User: How does a nanobody grip a loop rich in glycine and alanine, with little but backbone to hold, flanked by aromatic side chains? The site belongs to a dinitrogenase iron-molybdenum cofactor biosynthesis domain-containing protein from Anaerolineae.

Target: MKIAVSSKGAGLGAWMEPNLAKCGFLMIVDKGRDFKAIENKLDEITLAKTAIAEGVDALIAGKIDEPARNLLRQNGIQIYKAQNGSVWELIDQLSEGKLSIMD

Starting nanobody: QVQLQESGGGLVQAGGSLRLSCAASGTTLSIVDSGWYRQAPGKEREFVATIYSDGDTYYADSVKGRFTISRDNAKNTVYLQMNSLKPEDTAVYYCAVTVYEGGYYEYWGQGTQVTVSS

Predicted structure:
Amino acid sequence: MKIAVSSKGAGLGAWMEPNLAKCGFLMIVDKGRDFKAIENKLDEITLAKTAIAEGVDALIAGKIDEPARNLLRQNGIQIYKAQNGSVWELIDQLSEGKLSIMD
Amino acid sequence: QVQLQESGGGLVQAGGSLRLSCAASGTTLSIVDSGWYRQAPGKEREFVATIYSDGDTYYADSVKGRFTISRDNAKNTVYLQMNSLKPEDTAVYYCAVTVYEGGYYEYWGQGTQVTVSS
């Protein structure tokens, strides 16, 4: 399972950024906690396209605007809602079934 | 070569305090993000605290208000001040840094044991 997390910084200890459009990095985390940190250089729709291209199964954020949210759903990516936590902790919470799906 | 050496662990009574140190070489802590993690026997490693290069700090809920992460740039060392220790804080504590080297990489220390007795 490959998971994208909206993050303020790079690294597994980085704190999430609830608003995907304002993230510093999209953290892509594999099973076993290998990761890639992709800097947000353009916009939210580009980040969604990046998540799709990376083959993620799920994305964690607090807010995603409709165009990007629809694009992610159309590509089979499950979106989970979170407002607070490190990337490390959010991956744990998702695996424990503690995060709600974002509509 | 990035190297991290934790120290300051030991045995302490519940309610006591310890200060962990993580001395770094091969990177400058003022320009990277640093953090502490811990692993209790039979459990998975968990996040404890992070300090960003700009000095912003974040904590796991389980330690907030009791633990303080800080950095001494002159000594190139990150600290974890642990107050009001509980038996459930017993773990090996690891420091970690995230460094840009044509991509972001995380480096880990070898860990220091903290044991909190009743």

Expert: Exposed backbone offers hydrogen bonds, and rings offer nonpolar surface. The loop spans target Gly9 to Trp15, with Phe25, Phe35 and Trp88 also in the site. All structures and outcomes here are computer predictions, not measurements. Numbering runs sequentially along each chain. Mutations are in the binder, and each candidate is built on and compared with the incumbent, the best design so far.

User: What do p.Tyr59Glu and p.Tyr104Lys do together? Tyr59 in CDR2 grazes target Trp15, while Tyr104 in CDR3 lies against target Ala10, Phe25, Phe35 and Ala37.

Expert: The candidate ranks far worse, with no reliable binding pose. A charge on that nonpolar patch is a plausible cause, though either mutation could contribute.

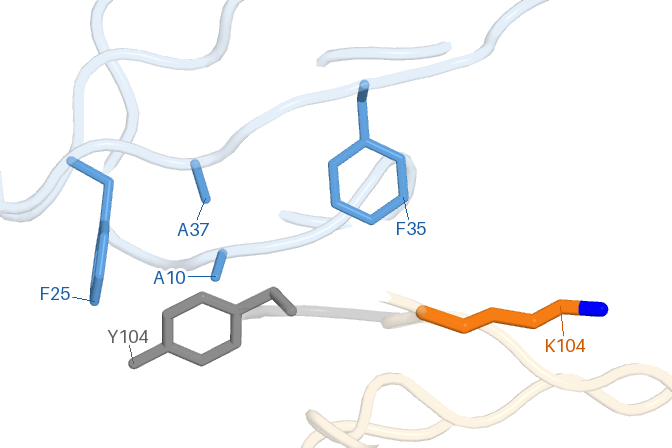
p.Tyr104Lys overlaid on the incumbent's pose near Ala10, Phe25, Phe35 and Ala37, with the old side chain gray, the new orange and target residues blue. Only one of the repeated predictions is pictured each time, with dashes for its possible hydrogen bonds; only those that persist from model to model count as bonds in the text.

User: And p.Tyr58Leu, where the CDR2 tyrosine rests against target Trp15?

Expert: It is predicted to weaken binding greatly, and the nanobody cannot be placed with confidence. Hydrophobicity alone apparently does not suffice beside this tryptophan.

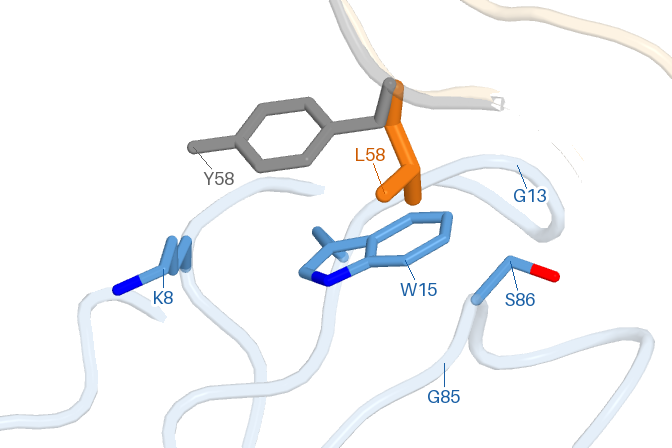
p.Tyr58Leu overlaid on the incumbent's pose near target Lys8 and Trp15.

User: How about p.Tyr104Gln, replacing the ring on the target's alanine and phenylalanine patch?

Expert: That is computed to be highly unfavorable. No dependable pose emerges, perhaps because a flexible amide covers nonpolar surface poorly.

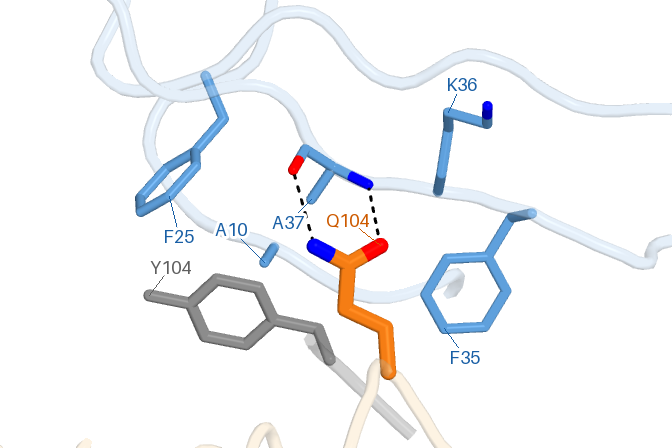
p.Tyr104Gln with target Ala10, Phe25, Phe35 and Ala37.

User: What about p.Tyr52His with p.Tyr58Arg? In CDR2, Tyr52 touches target Ala14 and hydrogen-bonds to the Trp15 backbone, and Tyr58 contacts Trp15 too.

Expert: The pair ranks far worse and leaves the pose uncertain. Histidine might miss the hydrogen bond, or target Lys8 might repel arginine; the effects cannot be separated.

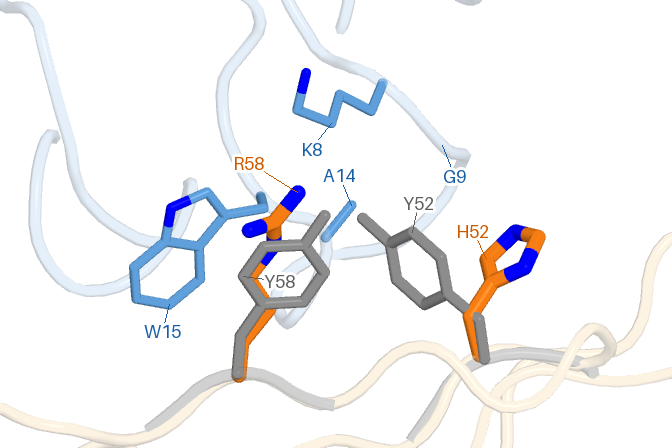
p.Tyr52His and p.Tyr58Arg overlaid on the incumbent's pose near target Lys8, Ala14 and Trp15.

User: Suppose the ring beside target Trp15 becomes an amide, through p.Tyr58Asn?

Expert: This ranks better and becomes the incumbent. Asn58 still contacts Trp15, so the contacts do not explain the gain. A flat, polar end group may suit this spot better than leucine's branched hydrocarbon.

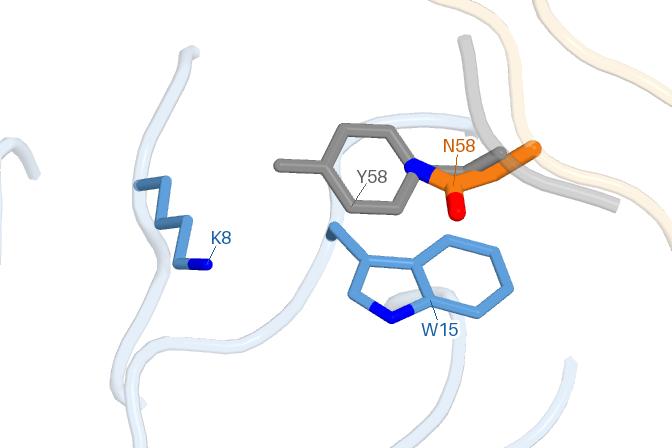
p.Tyr58Asn with target Lys8 and Trp15.

User: Tyr105 in CDR3 only brushes target Phe35. What follows from p.Tyr105Phe?

Expert: It is computed to be unfavorable. Phe105 makes the same faint contact, leaving the cost of removing the hydroxyl unexplained.

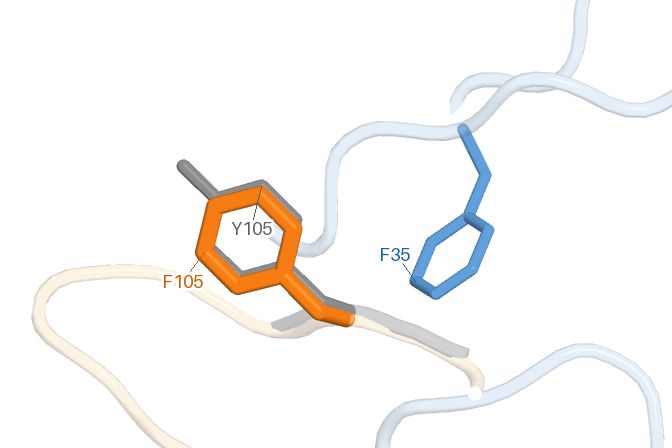
p.Tyr105Phe with target Phe35.

User: Consider p.Thr50Ile with p.Asn58Gly. Thr50 in CDR2 hydrogen-bonds to the backbone of target Gly13, and Asn58 meets target Trp15.

Expert: Predicted binding weakens greatly, with no trustworthy pose. Isoleucine lacks the bonding hydroxyl and glycine has no side chain to offer Trp15, so either could be responsible.

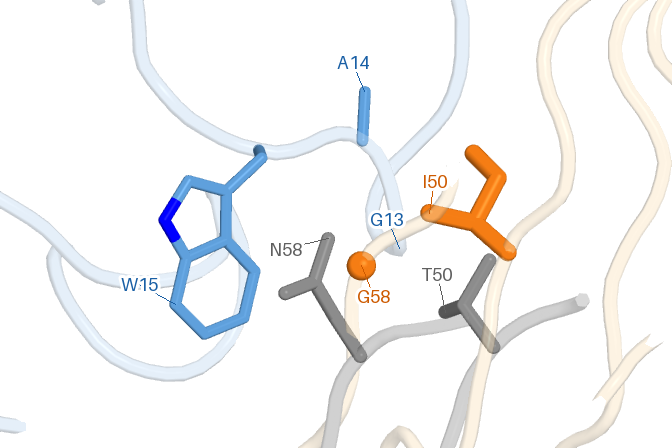
p.Thr50Ile and p.Asn58Gly with target Gly13, Ala14 and Trp15.

User: What about p.Tyr104Phe and p.Tyr105Arg, changing the ring on the target's nonpolar patch and its neighbor at the edge of Phe35?

Expert: They rank about level with the incumbent, which stays. Phe104 keeps target Ala10, Phe25, Phe35 and Ala37, while Arg105 skims Phe35. The hydroxyl at 104 looks dispensable.

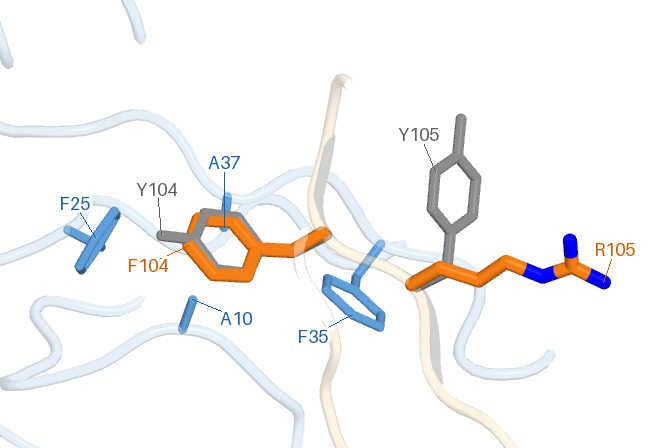
p.Tyr104Phe and p.Tyr105Arg with target Ala10, Phe25, Phe35 and Ala37.

User: And p.Tyr52Phe with p.Glu106Phe? In this incumbent Tyr52 only grazes target Gly13, Ala14 and Trp15. Glu106 in CDR3 hydrogen-bonds to the target's Leu12 backbone and touches Phe35.

Expert: The candidate ranks worse. Phe52 stays marginal, Phe106 contacts Leu12 and Phe35 without the hydrogen bond, and binder Phe47 loses target Gly13. Removing polar groups beside exposed backbone may be costly, but neither mutation is isolated.

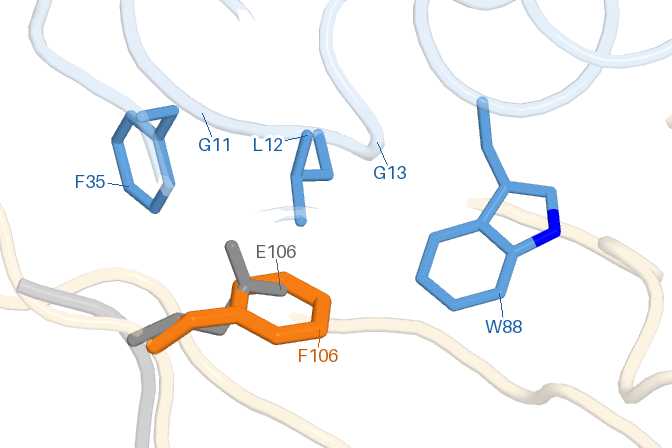
p.Glu106Phe with target Leu12 and Phe35.

User: How does p.Tyr104Glu fare with p.Tyr105Phe? The first tyrosine covers the target's nonpolar patch; the second brushes Phe35.

Expert: The combination is computed to be highly unfavorable and yields no credible pose. Phe105 alone costs less, so a carboxylate facing nonpolar residues probably adds to the damage.

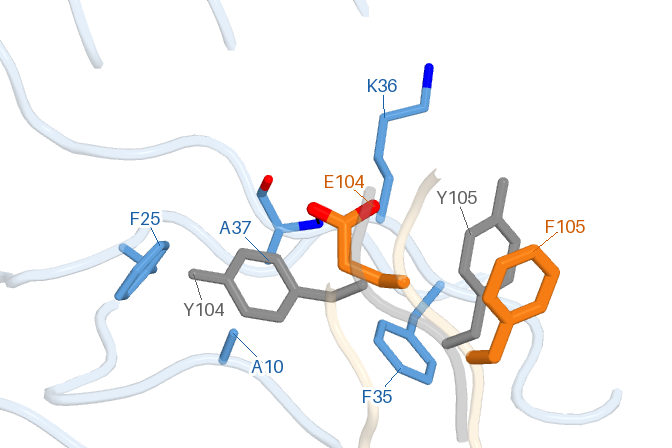
p.Tyr104Glu and p.Tyr105Phe with target Ala10, Phe25, Phe35 and Ala37.

User: Asp33 in CDR1 hardly reaches target Ala10, and Tyr105 hardly reaches target Phe35. What happens with p.Asp33Glu and p.Tyr105Arg?

Expert: They are predicted to strengthen binding, and both join Asn58 in the incumbent. Glu33 contacts target Gly9 and Ala10 and hydrogen-bonds to the Ala10 and Gly11 backbone, while Arg105 remains peripheral. Binder Tyr52 gains contact with Ala14 and binder Thr98 with Ala10, though Tyr104 loses Phe35. Glutamate's extra methylene plausibly brings it within reach of the loop, but this pair cannot assign the credit.

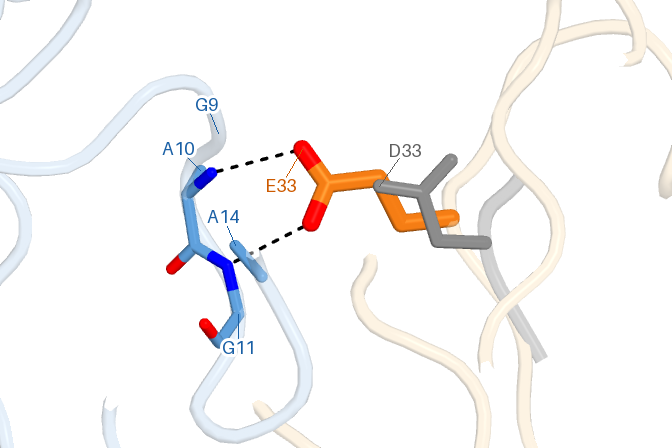
p.Asp33Glu with target Gly9, Ala10 and Gly11.

User: What if p.Asn58Asp puts a charge on the residue touching target Trp15?

Expert: Predicted binding is essentially unchanged, so Asn58 stays. Asp58 keeps Trp15 and forms a salt bridge with target Lys8, which also gains a bridge to binder Asp56 and contact with binder Tyr52. The cost of shedding water may offset those attractions.

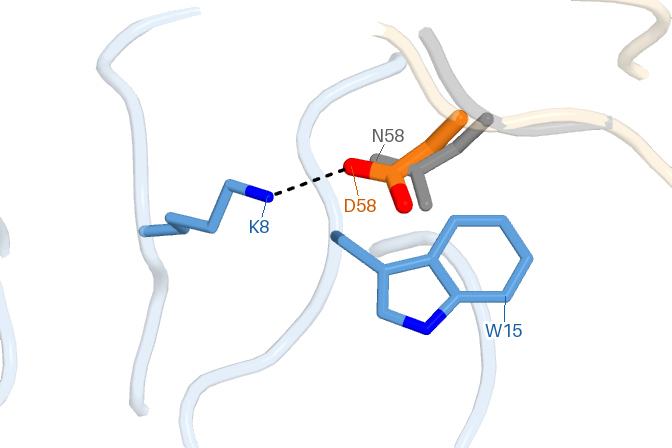
p.Asn58Asp with target Lys8 and Trp15.

User: Take p.Tyr52Pro with p.Tyr59Leu. Tyr52 touches target Ala14 and bonds to the Trp15 backbone; Tyr59 just skims Trp15.

Expert: Together they rank worse. Pro52 holds no consistent contact and Leu59 stays marginal. Binder Glu33 loses Gly9 and both hydrogen bonds, and binder Glu44 sits near the like-charged target Asp92. Proline may unsettle the grip on the loop, though leucine's share is unknown.

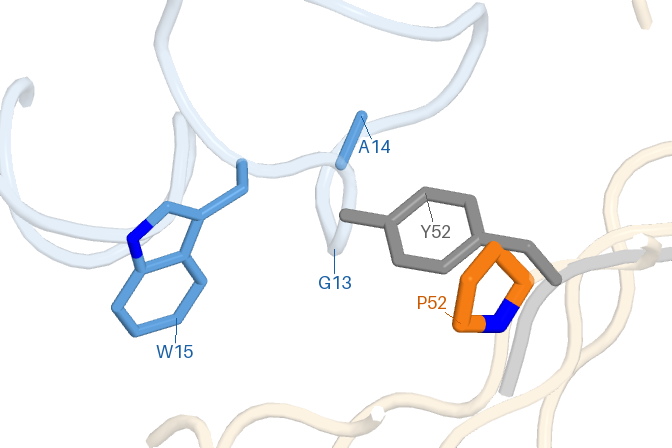
p.Tyr52Pro with target Gly13, Ala14 and Trp15.

User: And p.Tyr59Phe with p.Glu106Asp? Tyr59 grazes target Trp15, and Glu106 now simply rests against target Phe35.

Expert: The ranking hardly moves, and neither is kept. Both contacts persist, suggesting that these conservative changes preserve what matters.

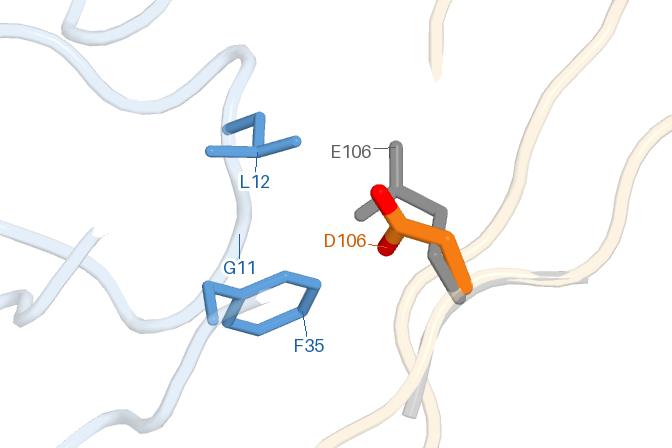
p.Glu106Asp with target Leu12 and Phe35.

User: What do p.Glu33Asp and p.Asn58Asp give? Glu33 bonds to the target's Ala10 and Gly11 backbone, and Asn58 touches Trp15.

Expert: They are predicted to weaken binding. Asp33 scarcely reaches Ala10, Asp58 keeps Trp15 without the salt bridge, and binder Tyr104 regains Phe35. Since Asp58 alone is about neutral, shortening residue 33 is the likely cause.

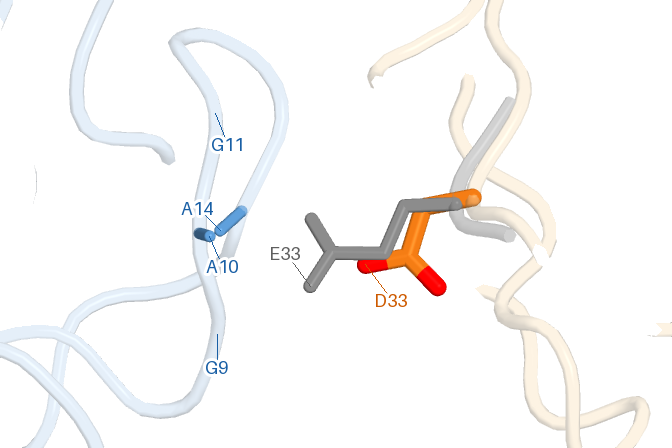
p.Glu33Asp with target Gly9, Ala10 and Gly11.

User: How does p.Tyr104Gln behave in this incumbent, where the ring covers target Ala10, Phe25 and Ala37?

Expert: It ranks worse, though less severely than in the starting design. Gln104 contacts target Phe35, Lys36 and Ala37, hydrogen-bonding to the Phe35 and Ala37 backbone, while binder Tyr100 takes up Ala10 and Phe25. That rearrangement seems to compensate only partly for the missing ring.

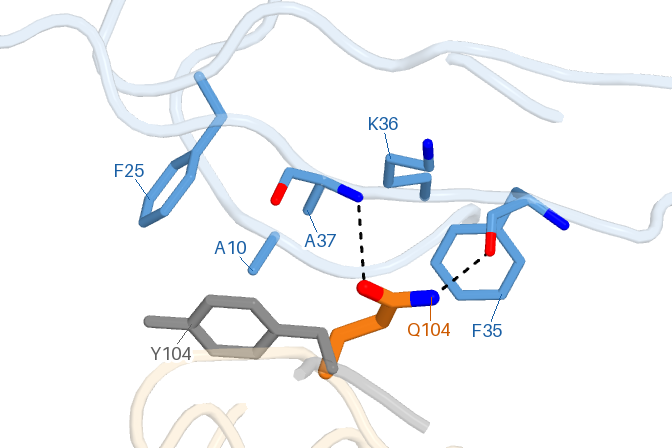
p.Tyr104Gln with target Ala10, Phe25, Phe35, Lys36 and Ala37.

User: And p.Tyr104Leu, against the same Ala10, Phe25 and Ala37?

Expert: A large loss of binding is predicted, and the pose becomes unreliable. With phenylalanine tolerated, the patch appears to need a broad aromatic face beyond mere hydrophobicity.

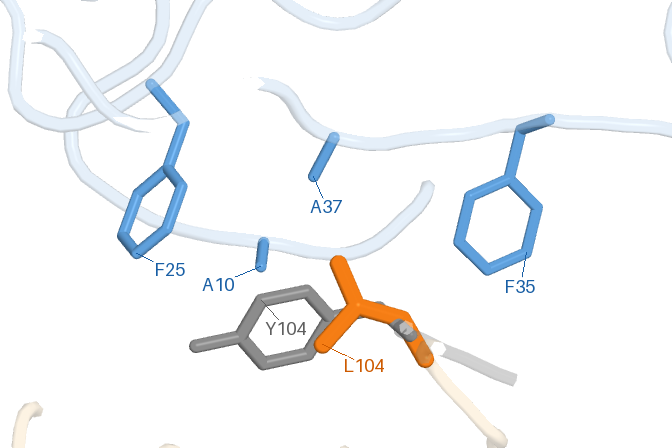
p.Tyr104Leu overlaid on the incumbent's pose near target Ala10, Phe25, Phe35 and Ala37.

User: What about p.Glu33Met? The glutamate touches target Gly9 and Ala10 and bonds to the Ala10 and Gly11 backbone.

Expert: It is computed to be about neutral, so Glu33 remains. Met33 lies along target Gly11, Gly13 and Ala14, while binder Thr98 trades its Gly11 contact for a hydrogen bond to the Ala10 backbone. Reach seems to matter more than charge here.

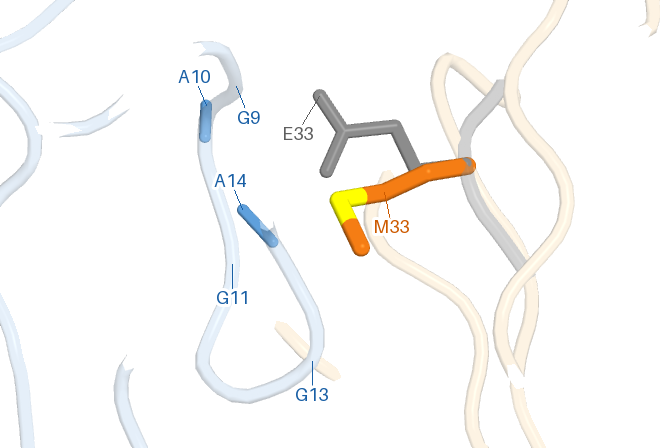
p.Glu33Met with target Ala10, Gly11, Gly13 and Ala14.

User: Which design ranks best overall?

Expert: The one carrying p.Asp33Glu, p.Tyr58Asn and p.Tyr105Arg. It ranks far better than the start, with a confidently predicted interface.

Final nanobody: QVQLQESGGGLVQAGGSLRLSCAASGTTLSIVESGWYRQAPGKEREFVATIYSDGDTNYADSVKGRFTISRDNAKNTVYLQMNSLKPEDTAVYYCAVTVYEGGYREYWGQGTQVTVSS

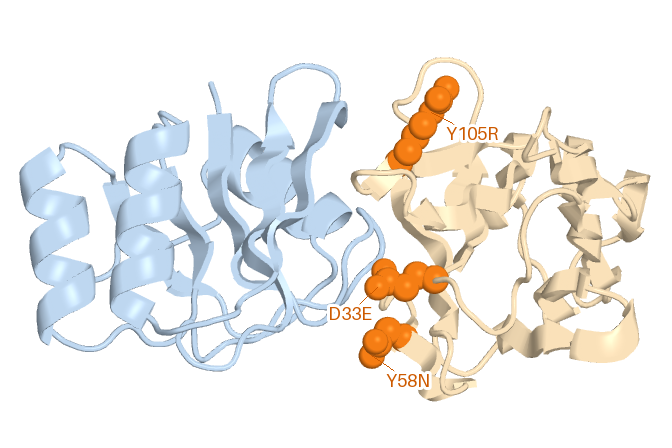
The final complex, with the target pale blue, the binder pale orange and side chains that differ from the start as orange spheres.

User: So what does this target want from a binder?

Expert: The predictions favor an aromatic ring at binder position 104, over target Ala10, Phe25 and Ala37, and a side chain long enough to reach the loop at 33, glutamate or methionine. Beside target Trp15, they favor asparagine or aspartate at 58. Thr50 and Tyr52 hydrogen-bond to the loop's backbone and seem worth keeping, as does an acidic residue at 106, although these change only in paired mutations. Arg105 has no demonstrated benefit of its own.

Framework Tyr37, Arg45, Phe47 and Trp108 gather around target Trp88, and Thr98 meets the loop; all are untested. The predictions argue against nonaromatic residues at 104, aspartate at 33, leucine at 58 and phenylalanine at 105.